# Side-chain swaps in a minibinder against a Streptomyces SsgA family protein

The target was an SsgA family regulator of sporulation and cell division from Streptomyces.

Target sequence: MNACRRAGRSERMVPGCDAFDTHDEGGSDRTGDRGREADGAGGATGRRGRVTSRTMVCLVGEDGYLRVGTRFRYDSADPYAVSVVFNVDTATPNKWEFARELLAAGRQELSGTGDVQIWPSEILGSTVVFISVRSGTEVEVVAACATVIDTFLERTHQLVPPGEEKQHLDIEDIVCRLLDQSA

The binder was a three-helix miniprotein of 68 residues.

Starting sequence: PSLEEKKQMVMNRFKEIADEGDEEKLEEKYNYTQRKKRVSTDAEYIAMFQDLLDYLDELLAEVRARQQ

The site centred on a helix near the target's C-terminus, where Ile171, Ile174, Val175, Leu178 and Leu179 formed a hydrophobic surface bordered by the charged Glu172, Arg177 and Asp180. A target loop added Asp78 and Tyr80. All three helices of the starting binder touched this site.

Nothing here was measured: the structures and the effects on binding were all predicted by computation. Each variant carried one swap, chosen by a script, and was compared with the baseline, meaning the best design up to that point.

## 1. T33V

Thr33, in the binder's second helix, only grazed the target's Leu178. Replacing it with valine was predicted to be harmless but no help, so the starting design remained the baseline. Val33 packed against Leu178, while the binder's Tyr32 lost contact with the target's Ile174. The gain and the loss may have cancelled.

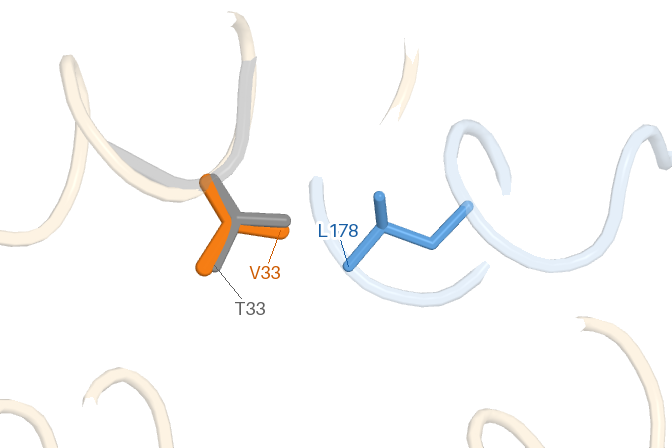
T33V beside target Leu178, with the old side chain in gray, the new one in orange and the target in blue. Each close-up shows one of several predicted models, with close polar atoms joined by dashes; some don't hold up in repeat predictions, and the text doesn't count them.

## 2. K25G

Glycine replaced the binder's Lys25, a second-helix residue that formed a salt bridge with the target's Asp180. The variant was predicted to bind about as well as the baseline and was not kept. Gly25 made no lasting target contact, and the binder's Arg13 and Val39 stopped packing against the target's Asp180 and Tyr80, respectively. The salt bridge apparently added little in this design.

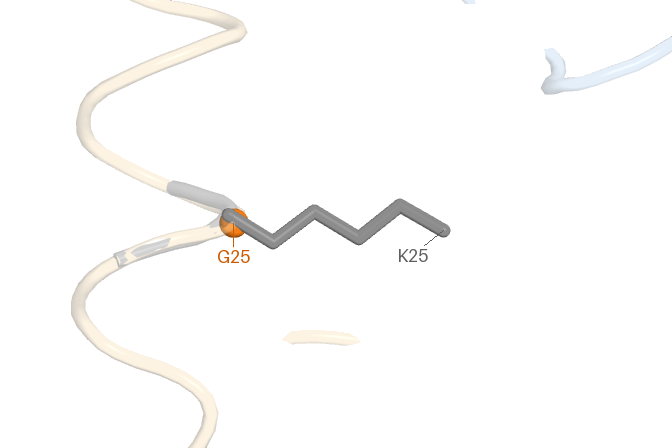
K25G, with no target residue near enough to be drawn.

## 3. V39L

Val39, late in the binder's second helix, rested against the target's Tyr80 and was swapped for the larger leucine. Predicted binding hardly moved, and the baseline stood. Leu39 met the same tyrosine, suggesting that the extra carbon found no useful new surface.

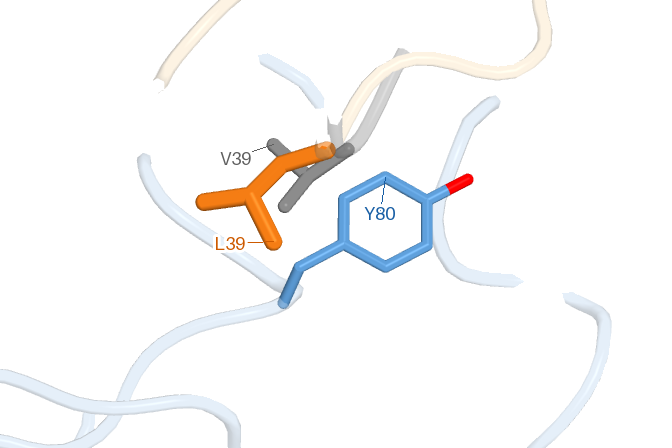
V39L beside target Tyr80.

## 4. K25Y

Here the binder's Lys25, the charged partner of the target's Asp180, became tyrosine. The variant was expected to be neither a stronger nor a weaker binder and was set aside. Tyr25 hydrogen-bonded to Asp180 and lay against it, while the binder's Tyr32 parted from the target's Ile174. As with glycine, the positive charge seemed dispensable on this baseline.

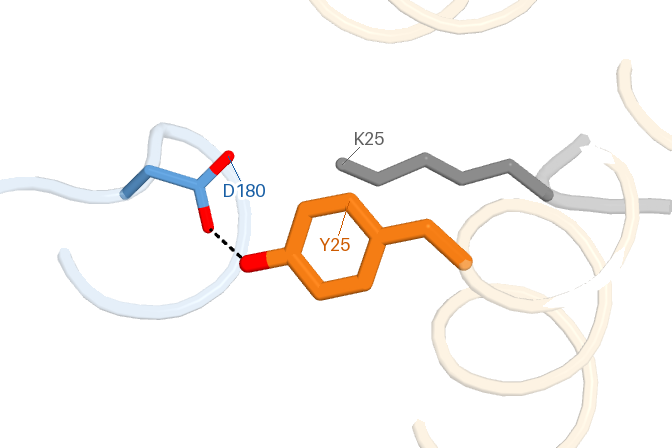
K25Y shown with target Asp180.

## 5. M9Q

In the binder's first helix, Met9 lay against the target's Leu179. A swap to glutamine, similar in length but polar, was predicted to leave binding much the same and was not retained. Gln9 merely brushed Leu179, and the binder's Arg13 and Tyr32 lost their packing with the target's Asp180 and Ile174, respectively. The methionine contact was probably peripheral.

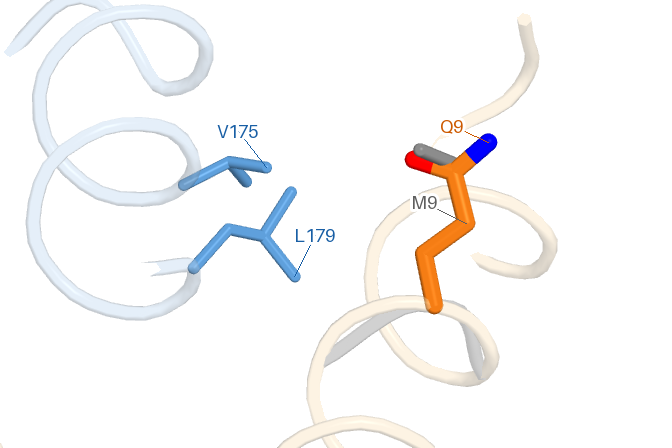
M9Q near target Val175 and Leu179.

## 6. R13K

The binder's Arg13, also in the first helix, packed against the target's Leu179 and Asp180 and formed a salt bridge with the latter. Lysine in its place was predicted to be harmless, without displacing the baseline. Lys13 reproduced these contacts, so either long, positive side chain seemed to serve.

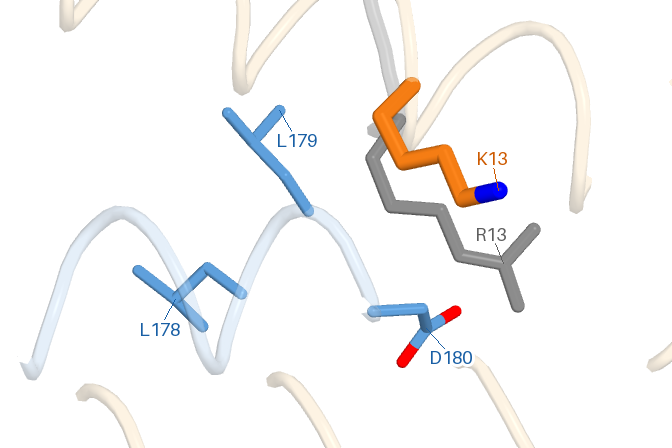
R13K with target Leu178, Leu179 and Asp180.

## 7. M48W

Met48, in the binder's third helix, scarcely reached the target's Ile171. Swapping it for tryptophan was predicted to improve binding, and this variant became the baseline.

Trp48 packed against the target's Ile171 and Val175. Elsewhere, the binder's Val39 gained contact with the target's Ala99 and the binder's Asp42 with the target's Lys166, although the binder's Arg13 no longer packed against the target's Asp180. The broad indole ring probably covered hydrophobic surface that the slender methionine had left open.

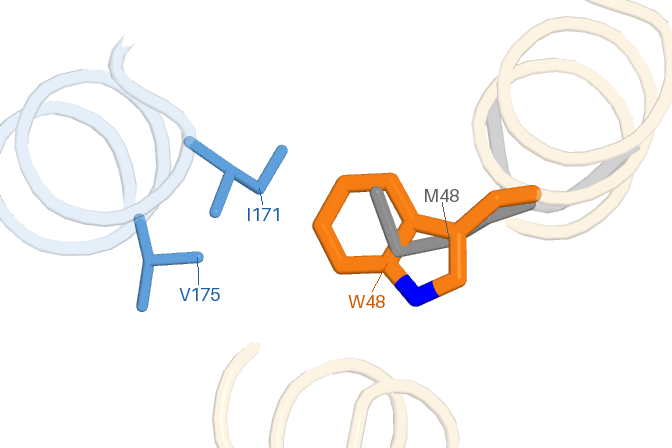
M48W beside target Ile171 and Val175.

## 8. F14L

Phe14, in the binder's first helix, pressed against the target's Leu178. With leucine there, the design was expected to be a much weaker binder and was dropped. The complex could not be modelled reliably, leaving the new contacts unknown. Since leucine is also hydrophobic, the ring's size or flat shape probably mattered.

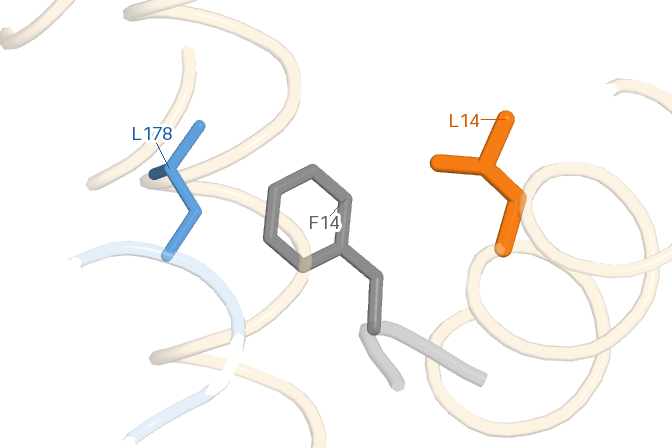
F14L beside target Leu178.

## 9. Y32F

The binder's Tyr32, in the second helix, lay across the target's Arg177 and Leu178. A swap to phenylalanine removed only its hydroxyl group. This was predicted to impair binding severely, so tyrosine stayed. No trustworthy arrangement of the complex emerged. The hydroxyl may have had a polar role, but the packing seen in the baseline did not explain so large an effect.

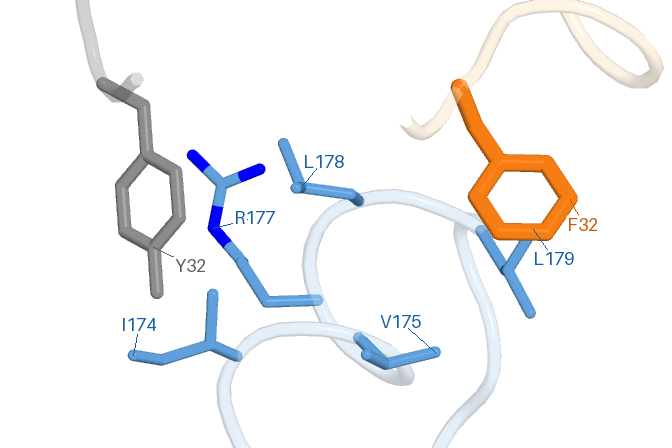
Y32F with target Ile174, Val175, Arg177, Leu178 and Leu179.

## 10. K29S

Lys29, in the binder's second helix, hydrogen-bonded to the backbone of the target's Arg177 and Leu178, packed against Leu178 and formed a salt bridge with Asp180. It also sat near the positive charge of Arg177. With serine in its place, the variant was predicted to bind better, and K29S joined M48W in the baseline.

Ser29 only skimmed Leu178. In the binder's first helix, Val10 gained contact with the target's Val175 and Arg13 hydrogen-bonded to the backbone of the target's Leu179, while Met9 and Val10 stopped packing against that leucine. Relief of charge repulsion, or room for the helices to settle differently, may have outweighed the lost contacts.

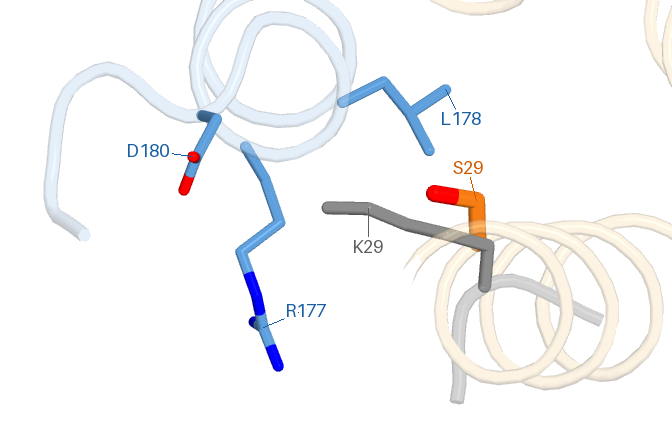
K29S near target Arg177, Leu178 and Asp180.

## 11. E28D

Glu28, in the binder's second helix, had no persistent contact with the target. Shortening it to aspartate was predicted to be very harmful, and the swap was discarded. The variant had no dependable bound model, and the contacts offered no explanation. One possibility was that aspartate, which favors helices less than glutamate does, unsettled the binder itself.

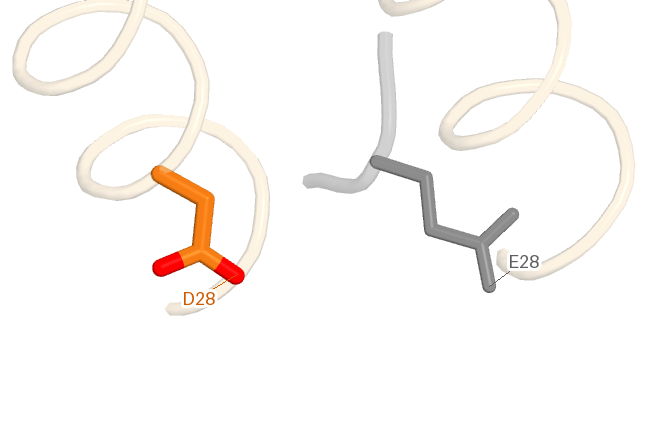
E28D, with no target residue within drawing range.

## 12. K36F

The binder's Lys36, in the second helix, formed salt bridges with the target's Asp78 and Glu97 and leaned on Ile174. It was replaced by phenylalanine. The variant was expected to be a far stronger binder and became the baseline, carrying M48W and K29S with it.

Phe36 kept the Ile174 contact, and the binder's neighbouring Arg35 picked up a salt bridge with Asp78. The binder's Met9 and Val10 regained the target's Leu179, while its Thr41 left the target's Tyr80. The likely benefit was a division of labour, with an aromatic ring against the hydrophobic isoleucine and arginine serving the acidic patch.

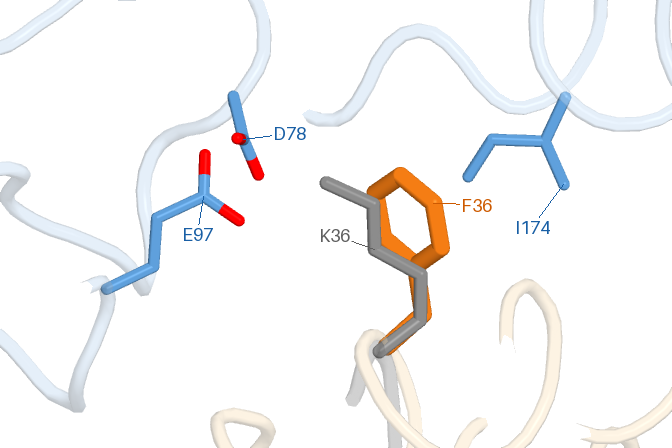
K36F with target Asp78, Glu97 and Ile174.

## 13. Y32W

On this baseline, the binder's Tyr32 touched the target's Ile174, Arg177 and Leu178. The tryptophan variant was predicted to bind far worse and was not kept. Its placement on the target was too uncertain to interpret. The larger ring may not have fitted, and, like phenylalanine, it lacked tyrosine's hydroxyl.

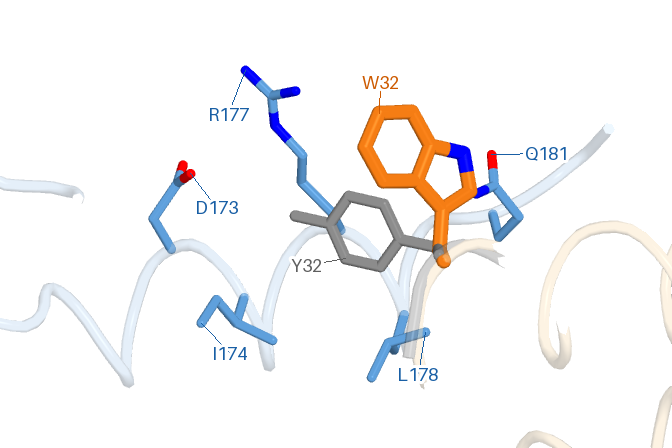
Y32W among target Asp173, Ile174, Arg177, Leu178 and Gln181.

## 14. K25V

By now the binder's Lys25 reached the end of the target chain, hydrogen-bonding to the backbone of Ser182 and resting against Ala183. Valine here was predicted to impair binding greatly, so lysine remained. No reliable complex was obtained.

Glycine and tyrosine had been tolerated on the starting design, so the position may have become more important with its new contacts. Valine's modest helix preference was an incomplete explanation, because glycine's is poorer still.

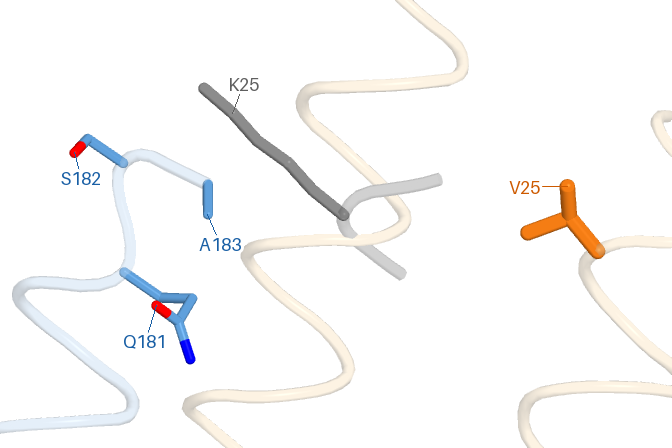
K25V near target Gln181, Ser182 and Ala183.

## 15. S29D

The binder's Ser29, in light contact with the target's Leu178 and Gln181, was changed to aspartate. The variant was far inferior by the computed score, and serine was retained. With no credible bound structure, the cause was uncertain. A carboxylate might have been repelled by the target's Asp180 or been costly to bury beside Leu178. Serine had now outperformed a residue of each charge.

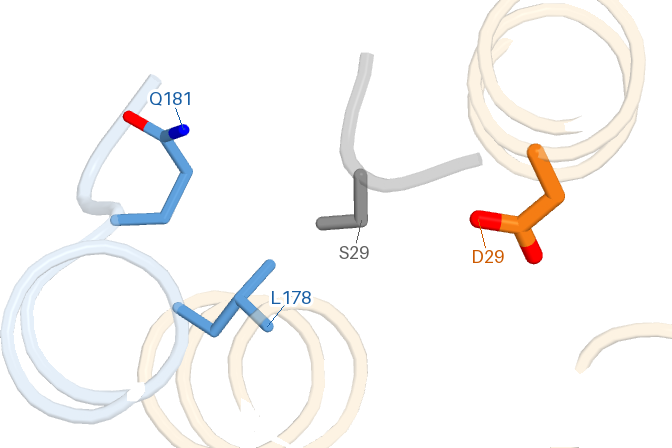
S29D beside target Leu178 and Gln181.

## 16. F14V

This swap put valine in place of the binder's Phe14, which still lay against the target's Leu178. It was predicted to be highly harmful, and the baseline held. As with leucine, the binder could not be placed with confidence. Both results suggested that smaller aliphatic side chains could not fill the ring's space, whether at the interface or within the binder.

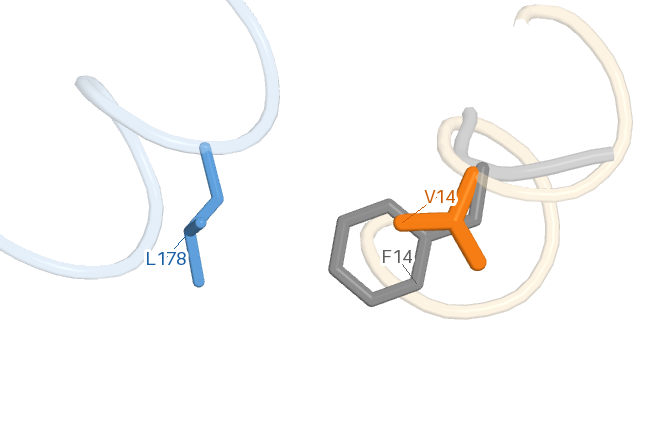
F14V shown with target Leu178.

## 17. R35Y

Arg35, in the binder's second helix, formed salt bridges with the target's Asp78 and Glu97. With tyrosine instead, the design was predicted to bind much worse and was set aside. Its binding geometry was unresolved, but a neutral ring presumably could not replace the positive charge facing those acids, especially with the binder's Lys36 already gone.

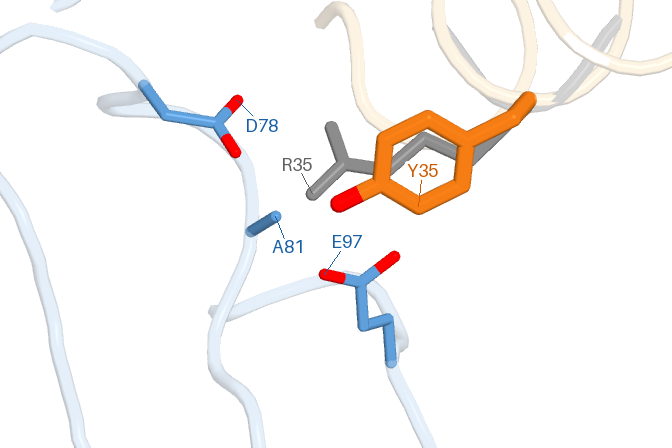
R35Y with target Asp78, Ala81 and Glu97.

## 18. Y32T

Threonine replaced the binder's Tyr32, which spanned the target's Ile174, Arg177 and Leu178. The variant was expected to be a far weaker binder and was not adopted.

Thr32 reached only Leu178. The binder's Phe14 lost that same leucine, and its Val39 lost the target's Ala81 and Phe98. The binder's Arg35 now touched Ala81 and approached the like-charged Arg177, while its Phe36 met the target's Asp78. Removing the ring apparently shifted the wider interface. Taken with phenylalanine and tryptophan, this suggested that tyrosine's ring and hydroxyl were needed together.

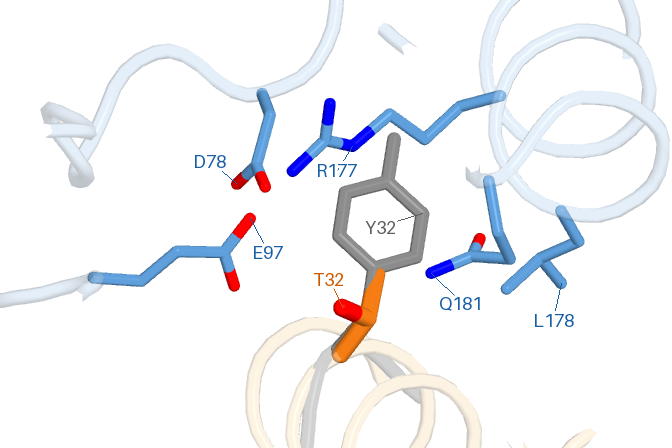
Y32T with target Asp78, Glu97, Arg177, Leu178 and Gln181.

## The resulting design and the target's preferences

The best design overall was variant 12, which carried M48W, K29S and K36F. It was predicted to bind far better than the starting design, and its interface was modelled with confidence.

Final sequence: PSLEEKKQMVMNRFKEIADEGDEEKLEESYNYTQRFKRVSTDAEYIAWFQDLLDYLDELLAEVRARQQ

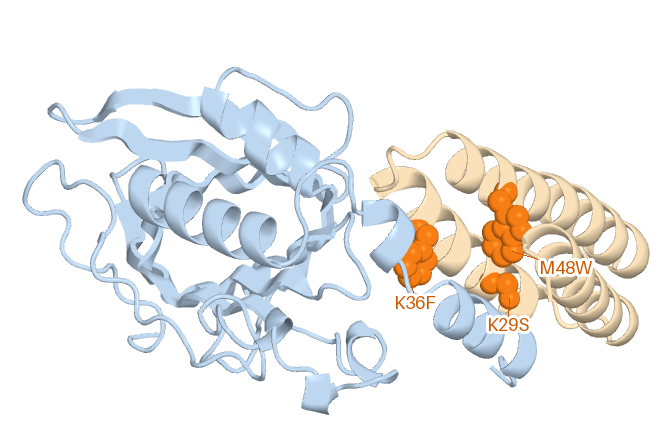
The whole final complex, with the target in pale blue, the binder in pale orange and the side chains from K29S, K36F and M48W as orange spheres.

The predictions favored aromatic side chains along the target's hydrophobic helix. The binder's Trp48 covered the target's Ile171 and Val175, its Phe36 met Ile174, its Phe14 met Leu178, and its Tyr32 stretched across Ile174, Arg177 and Leu178. The binder's Val10, Tyr45 and Phe49 added packing but were never varied.

Around this core, the predictions favored arginine at binder position 35, facing the target's Asp78 and Glu97, a small neutral serine at 29, and lysine at 25 once it reached the target's tail. Salt bridges also joined the binder's Lys6 to the target's Glu172, and the binder's Asp42 and Glu44 to the target's Lys166, though their worth went untested. The swaps tried at binder positions 9, 13, 33 and 39 made little predicted difference on the starting design.

The predictions argued against shrinking the binder's Phe14, replacing its Tyr32 even with another aromatic, removing the charge at 35, placing aspartate at 28 or 29, and putting valine at 25 in the final interface. Chemical similarity was a poor guide to safety, since swaps as small as Y32F and E28D carried large predicted costs.